# An antibody Fv against sperm-specific class P protein 34

Target, sperm-specific class P protein 34 from Rhabditida: MINVDPPTGNYPATGGNSTHNITSESDSRLAFKVKSSNNEHYRVRPVYGFVDAKGKSKLDINRLPGPPKEDKIVIQYAEVPAEETDPMAPFKAGAQQGEIIVKLIAA

Starting antibody variable domains: VH: EVQLQQSGPELVKPGASVKVSCKASGYRSTIPNIYWVKQNHGESLEWIAYIKSFNGEAFYNQKFQGKATVTLDKSSSTAFMHLNSLTSEDSAVYYCARLIFDGSFWGQGTLVTVSA VL: QAVVTQESALTTSPGETVTLTCRSSTGAIATDYMPNWVQEKPDHLFSGLIGVLNERAPGVPARFSGSLTGDKAVLTITGAQTEDEAIYFCALRTPKFAVFGGGTKLTVL

Backbone model:
């Protein structure tokens, strides 16, 4: 349903940035939610967003300085109606349909 | 909130088949990706199958290949598990569940009893 | 495939901290699996407690926490209460399947 490109984030342990495309194969608009296994060393933007049907959306990941480590982000998704204006709504309602994982590698 | 409602209990004879349903309700009745789970008499849990809501692609525990078939009907927001050629070893409670980032949601369970 | 091992039973008292563990026969949990903790109370009442990234499910009390330590997943109940008496299952999930432990019967006396 959705894919992330590049499928991994690679960073110096001293810090760095990556930009990823969330691409959708769905005929419906999707909302997405992003969670990190390491909120101390990673910042993601946006945490909630939309991706249009058959469209793309950007995800920016910033690694803060810290020790070398493998971590993950999880991107959950849900189909939403065209009139939905709040990307948090499906997640508040427990309507997540699935998720994908992006590995984060700092060395 | 999204909830998973399963069909009622089944009492069947050996050799029969049963079809368990799992209907999603709540936010636009959107059906999530579904795990099917068997709870044995000793209270142990076994994963049976996983079905993706997007396209109906299914993945099976090898132990249940040929025993279980899972399907999806997006228009009714319902997932199904068909169990064939039932024996007493198939007597159990069967669950559908969503296992995701924010924990899990479980259906209430469907008791299947295979009795001669 | 992997065998998931949990303590069969543990006994604790109200106010005590108790830890439940979950191990995979194939080794490292943190790299290969996404742990999930589920509580079963009487009459087959299943409640998800801790999800993929050790986050508590909505409405789960703060006394429940999850962690990963080397080759094991850990559920900690800080200040156990009598209503926490239940069976606790560990599920280790991959993108295609899940493997359940045998469950830990927690008694709170």
């Amino acid at each position: 349903m959705i894919n992330v490109d590049p499928p991994t984030g690679n960073y110096p342990a001293t810090g760095g940035n990556s930009t990823h495309n969330i691409t959708s194969e769905s005929d419906s608009r999707l909302a997405f939610k992003v969670k990190s296994s390491n909120n101390e060393h990673y910042r993601v933007r946006p945490v909630y967003g939309f991706v249009d049907a058959k469209g793309k959306s950007k995800l920016d990941i910033n690694r803060l300085p810290g020790p070398p480590k493998e971590d993950k982000i999880v991107i959950q998704y849900a189909e939403v109606p065209a009139e939905e204006t709040d990307p948090m709504a499906p997640f508040k309602a427990g309507a997540q349909q699935g998720e994908i994982i992006v590995k984060l590698i700092a060395a | 909130e999204v909830q998973l409602q399963q069909s009622g209990p089944e009492l069947v004879k050996p050799g029969a088949s049963v079809k368990v349903s799992c209907k999603a309700s709540g936010y636009r009745s959107t059906i999530p990706n579904i795990y099917w789970v068997k709870q044995n008499h000793g209270e142990s849990l076994e994963w049976i199958a996983y079905i993706k809501s997007f396209n109906g692609e299914a993945f099976y525990n090898q132990k249940f290949q040929g025993k279980a078939t899972v399907t999806l009907d997006k228009s009714s927001s319902t997932a199904f598990m068909h169990l064939n050629s039932l024996t007493s070893e198939d007597s159990a409670v069967y669950y559908c569940a969503r296992l995701i980032f924010d924990g899990s949601f479980w259906g209430q369970g469907t008791l299947v009893t295979v009795s001669a | 495939q992997a065998v998931v091992t949990q303590e069969s039973a543990l006994t604790t008292s109200p106010g005590e901290t108790v830890t439940l563990t979950c191990r995979s026969s194939t080794g490292a949990i943190a790299t290969d699996y996404m742990p999930n903790w589920v509580q079963e109370k009487p009459d087959h009442l299943f409640s998800g407690l801790i999800g993929v990234l050790n986050e508590r499910a909505p409405g789960v009390p703060a006394r429940f926490s999850g962690s990963l330590t080397g080759d094991k997943a850990v559920l900690t109940i800080t200040g156990a209460q009598t209503e926490d008496e239940a069976i606790y299952f560990c599920a280790l999930r991959t993108p295609k399947f899940a493997v359940f432990g045998g469950g830990t019967k927690l008694t709170v006396l």

All structures and binding effects described here were computed, not measured. Numbering is sequential along each chain.

In the starting design, the heavy-chain CDR-H1 loop lay along the target's A89–Q97 stretch, with heavy-chain F54 of CDR-H2 beside the target's N-terminus. In CDR-H3, heavy-chain F101 rested against target K35, V74 and Q76. The light chain formed salt bridges with target K35 and E99.

## CDR-H1 and the surrounding loops

Round 1 combined heavy-chain Y27V and R28K, which were predicted to be tolerated, scoring about level with the start. The tyrosine had covered target V80, A89, P90, A93 and A95 and hydrogen-bonded to E84, whereas valine made no lasting contact. The pose shifted, and heavy-chain residue 28 moved from target P81 to A93. Neither substitution was kept.

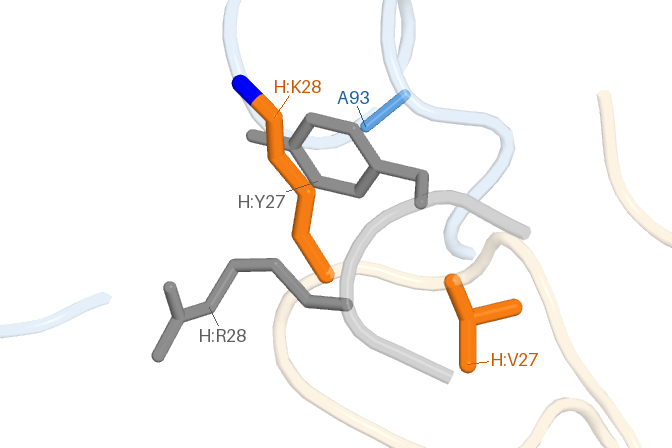
Heavy-chain Y27V and R28K near target A93, with the old binder overlaid on the new pose (old side chains gray, new orange, target blue). The close-ups each come from a single predicted structure, whose polar contacts are dashed; some don't hold up in repeat predictions, and the text doesn't count them.

In round 2, heavy-chain P32L with light-chain R93Y scored far below the start. The proline had touched target Q97, and the arginine had paired with target E99. Lost loop rigidity or lost charge could have been responsible, but the complex could not be modelled reliably.

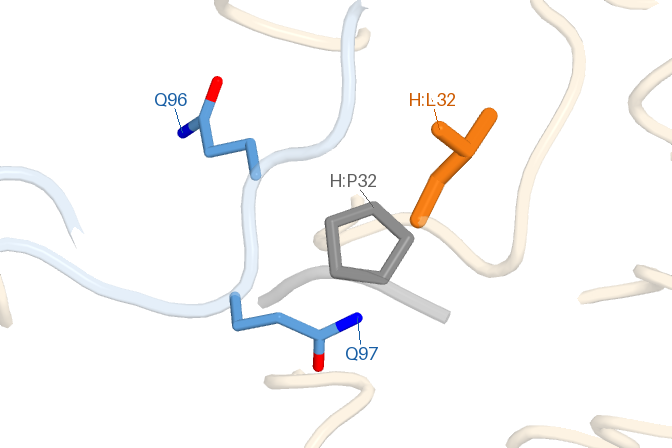
Heavy-chain P32L with target Q96 and Q97.

Heavy-chain K52R and D102E, in round 3, were predicted to be advantageous. The arginine grazed target Y77, Q97 and G98, where lysine had made no stable contact. The aspartate had bonded to target K33 and Q96, while the longer glutamate formed a salt bridge with target K35. Either change could explain the gain, and both were carried forward.

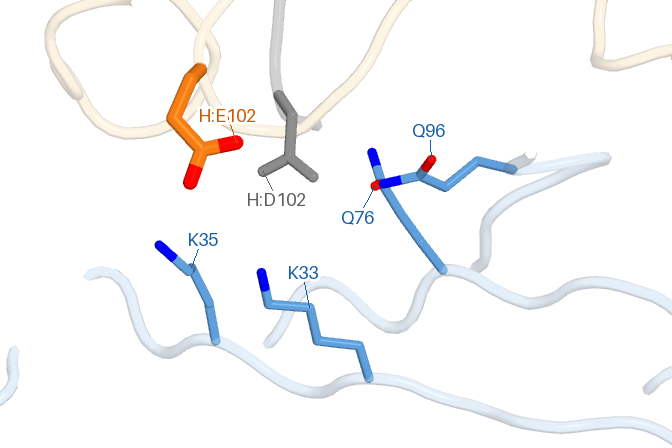
Heavy-chain D102E with target K33, K35, Q76 and Q96.

Round 4 paired heavy-chain N33K with light-chain Y33N and scored far below the best design so far. The lysine still touched target Q97, but the position lost its backbone hydrogen bond to target Q96. The light-chain change removed another, to target K72, so both chains lost an anchor.

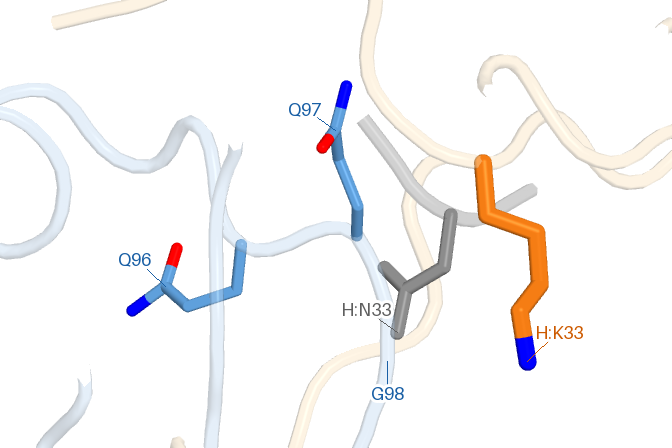
Heavy-chain N33K with target Q96, Q97 and G98.

Heavy-chain R28W and E102Y were predicted to be severely damaging in round 5. They replaced an arginine touching target P81 and the glutamate paired with target K35. Tyrosine cannot form that salt bridge, but without a trustworthy pose the cause remained open.

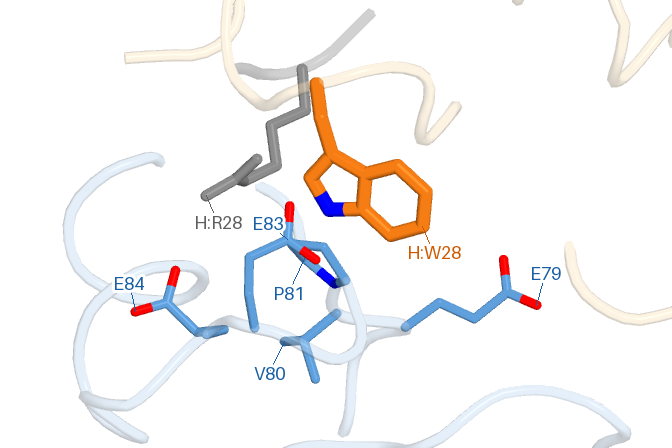
Heavy-chain R28W with target E79, V80, P81, E83 and E84.

In round 6, heavy-chain T30D and L99I scored below the best design so far. Threonine had rested on target Q97 and leucine had brushed target Q96. Neither replacement held a contact, and the heavy chain also lost its backbone bond to target A93.

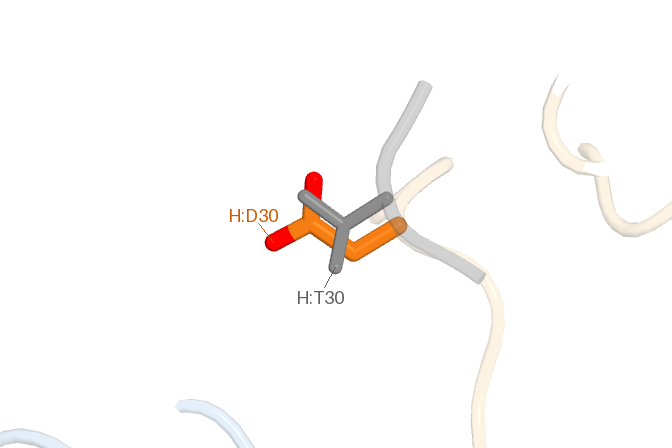
Heavy-chain T30D, with the old binder overlaid on the new pose and no target residue close enough to draw.

## CDR-H3, CDR-H2 and neighbouring contacts

Round 7 tested heavy-chain F101R alone, and it was predicted to be highly damaging. The ring had packed against target K33, K35, V74 and Q76. Arginine kept only V74 among these and gained a salt bridge to target E99. That ion pair apparently could not replace a flat, nonpolar surface against valine and the lysines' hydrocarbon stems.

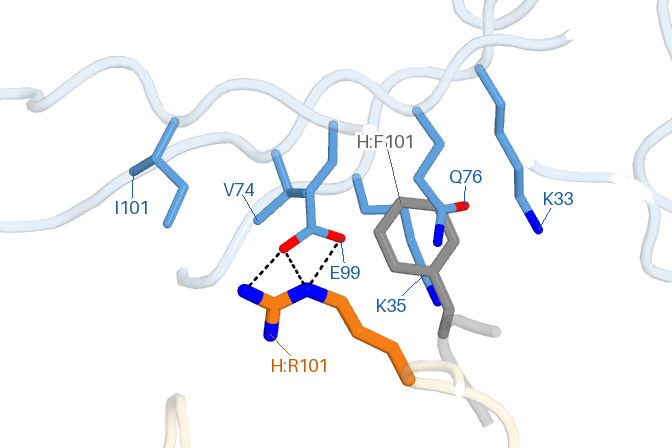
Heavy-chain F101R with target K33, K35, V74, Q76, E99 and I101.

Heavy-chain R52V with light-chain M34T, in round 8, scored far below the best design so far. Valine lost the arginine's slight contacts around target Q97. Methionine had spanned target E99 and I101, but threonine reached only I101. Shorter reach at either site may have loosened the interface.

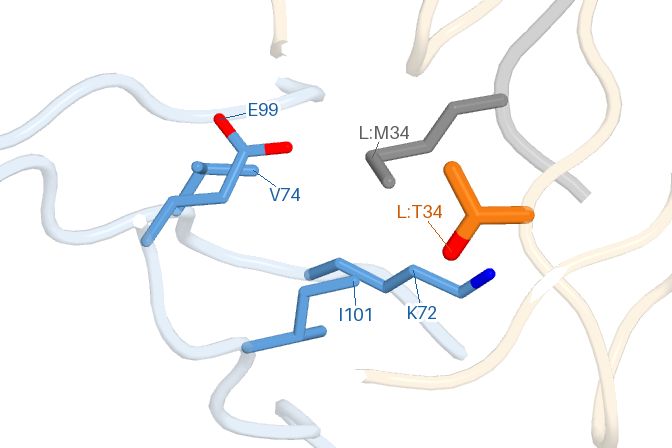
Light-chain M34T with target K72, V74, E99 and I101.

In round 9, heavy-chain I31D and F54W were predicted to be tolerated, with no real gain, and were not kept. The aspartate lost the isoleucine's backbone bond to target Q97. Tryptophan retained target Y77, E79 and Q97 but left I2, S26 and L30. The pose shifted, and new CDR-H3 hydrogen bonds to target Q96 may have compensated.

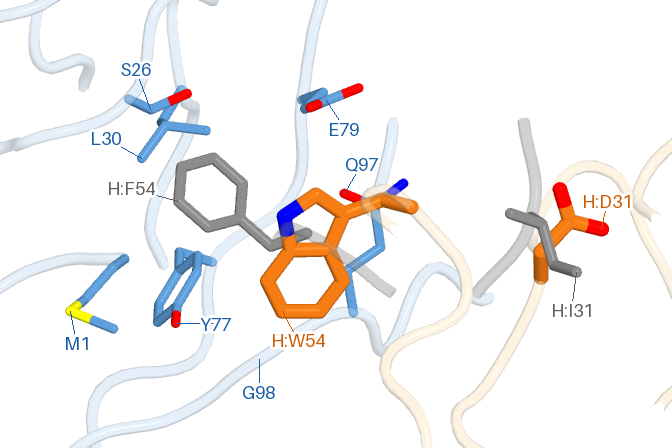
Heavy-chain F54W and I31D with target M1, S26, L30, Y77, E79, Q97 and G98.

Heavy-chain Y27L alone scored far below the best design so far in round 10. Leucine lost the tyrosine's packing on target A89, P90, A93 and A95, and nearby contacts with target P81 and A93 also disappeared. This suggested a role for a ring on that nonpolar patch. However, valine had been tolerated here alongside heavy-chain R28K in the starting design, so the need appeared to depend on context.

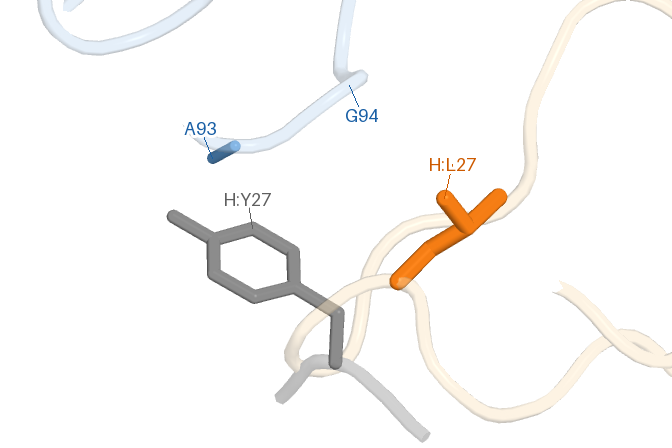
Heavy-chain Y27L near target A93 and G94, with the old binder overlaid on the new pose.

Round 11 combined heavy-chain F101E and light-chain L53W, which were predicted to be damaging. Tryptophan kept the leucine's contacts with target K35–S37, K72 and V74. Glutamate gave up the ring's packing on target K33, K35 and V74 and sat near the like-charged target E99, making it the likelier, though unproven, cause.

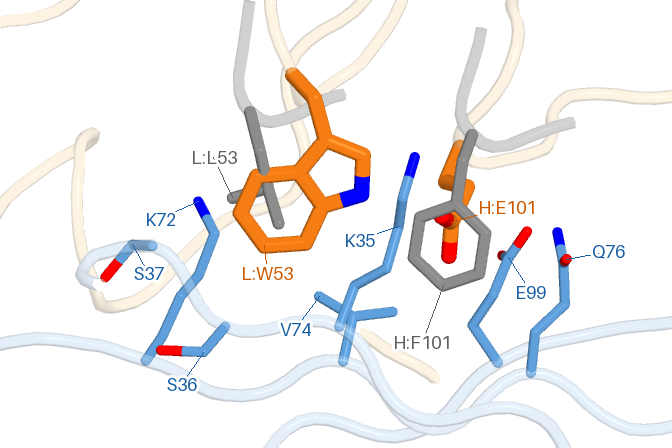
Light-chain L53W and heavy-chain F101E with target K35, S36, S37, K72, V74, Q76 and E99.

In round 12, heavy-chain F54L scored above the best design so far and was carried forward. Leucine kept target L30, Y77, E79 and Q97 and added M1, while losing I2, S26 and a backbone bond to Q97. A smaller nonpolar side chain may have fitted more easily, although the contacts alone did not explain the gain.

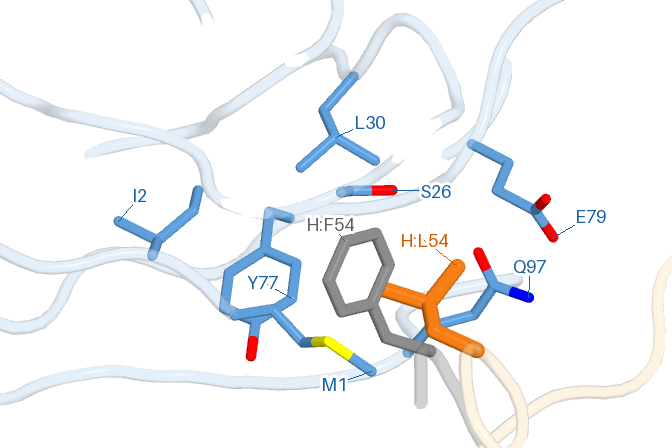
Heavy-chain F54L with target M1, I2, S26, L30, Y77, E79 and Q97.

## The helical patch and the strand edge

Heavy-chain S29Y and light-chain P95N were predicted to be advantageous in round 13, and both were retained. Serine had made no lasting contact, but in a shifted pose tyrosine covered target P90, A93 and A95, largely taking over from heavy-chain Y27. Proline had touched target E99 and I101. Asparagine instead packed on target I100 and hydrogen-bonded to the I101 backbone. Nonpolar burial and the new bond were both plausible contributors.

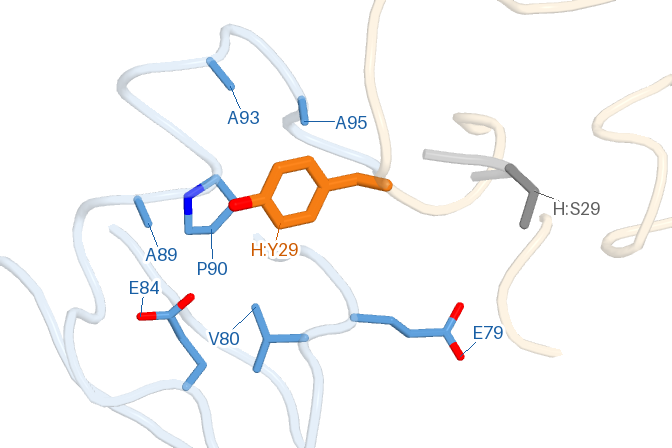
Heavy-chain S29Y with target E79, V80, E84, A89, P90, A93 and A95, the old binder overlaid on the new pose.

Round 14 introduced heavy-chain F101T and light-chain A57M and scored below the best design so far. Light-chain residue 57 held no target contact before or after. Threonine hydrogen-bonded to target Q96 and E99 but abandoned K35 and V74, again suggesting that polar bonds were a poor exchange for the ring's packing.

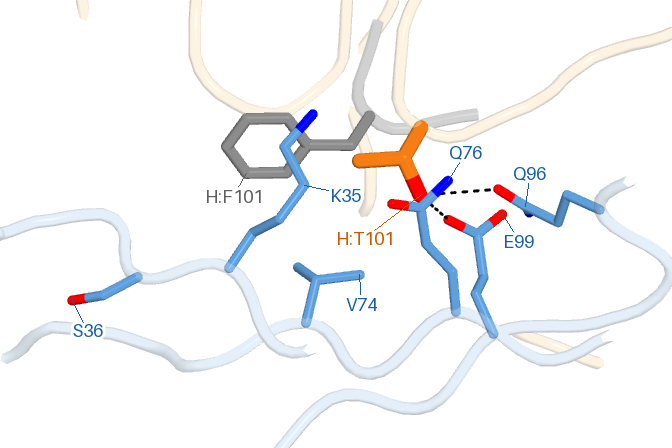
Heavy-chain F101T with target K35, S36, V74, Q76, Q96 and E99.

In round 15, heavy-chain P32G and N55E were predicted to be strongly damaging. Glycine only skimmed target Q97, where proline had packed, and residue 55 remained marginal near target M1. The salt bridge from heavy-chain E102 to target K35 also broke. A more flexible CDR-H1 was one possible cause, but the substitutions were not tested separately.

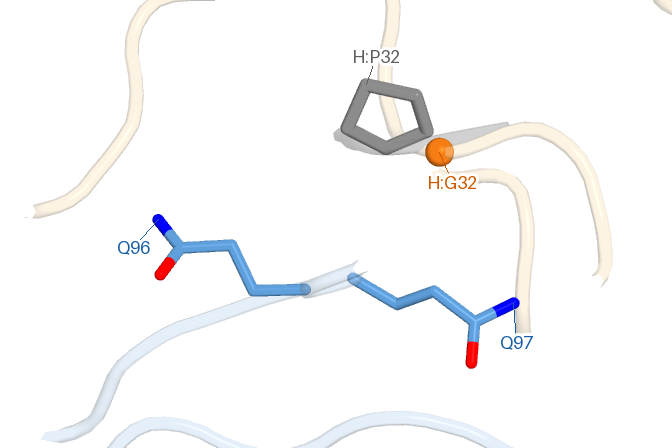
Heavy-chain P32G with target Q96 and Q97.

Heavy-chain N33R and L54Q, in round 16, scored far below the best design so far. Arginine bonded to the target Q97 backbone but lost the asparagine's bond to target Y77 and its backbone-to-backbone pairing with Q97. Glutamine kept target E79 and exchanged S26 for Q97, while heavy-chain R98 lost its bonds to target Q96. As in round 4, a long basic side chain at position 33 may have disturbed the fit.

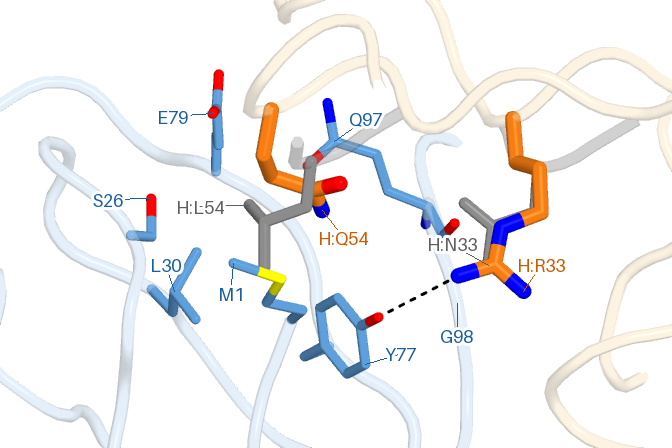
Heavy-chain L54Q and N33R with target M1, S26, L30, Y77, E79, Q97 and G98.

## The overall interface

The best design came from round 13 and carried heavy-chain S29Y, K52R, F54L and D102E with light-chain P95N. It scored far above the start, and its interface was modelled with confidence.

Final sequence: VH: EVQLQQSGPELVKPGASVKVSCKASGYRYTIPNIYWVKQNHGESLEWIAYIRSLNGEAFYNQKFQGKATVTLDKSSSTAFMHLNSLTSEDSAVYYCARLIFEGSFWGQGTLVTVSA VL: QAVVTQESALTTSPGETVTLTCRSSTGAIATDYMPNWVQEKPDHLFSGLIGVLNERAPGVPARFSGSLTGDKAVLTITGAQTEDEAIYFCALRTNKFAVFGGGTKLTVL

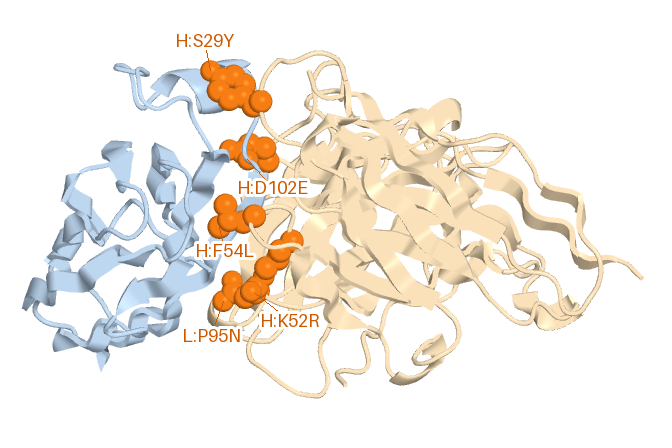
The final complex, with the target pale blue, the binder pale orange and side chains that differ from the start as orange spheres.

The predictions favored an aromatic ring over target P90, A93 and A95, supplied by heavy-chain Y29, and another against target K35 and V74, supplied by heavy-chain F101. Near target S26 and E79, they preferred leucine to phenylalanine at heavy-chain position 54. These preferences were isolated by single substitutions only for positions 54 and 101.

The favored design also matched the target's charges, with heavy-chain E102 and light-chain E55 at target K35, light-chain R93 at target E99, heavy-chain K74 at target E79 and light-chain D32 at target K103. Compact asparagines at heavy-chain 33 and light-chain 95 engaged the target backbone at Q97 and I101.

The predictions most consistently disfavored charged or small polar replacements for heavy-chain F101. On evidence from paired substitutions, they also argued against replacing heavy-chain P32, placing long basic residues at heavy-chain 33, or shortening heavy-chain R52 and light-chain M34 together.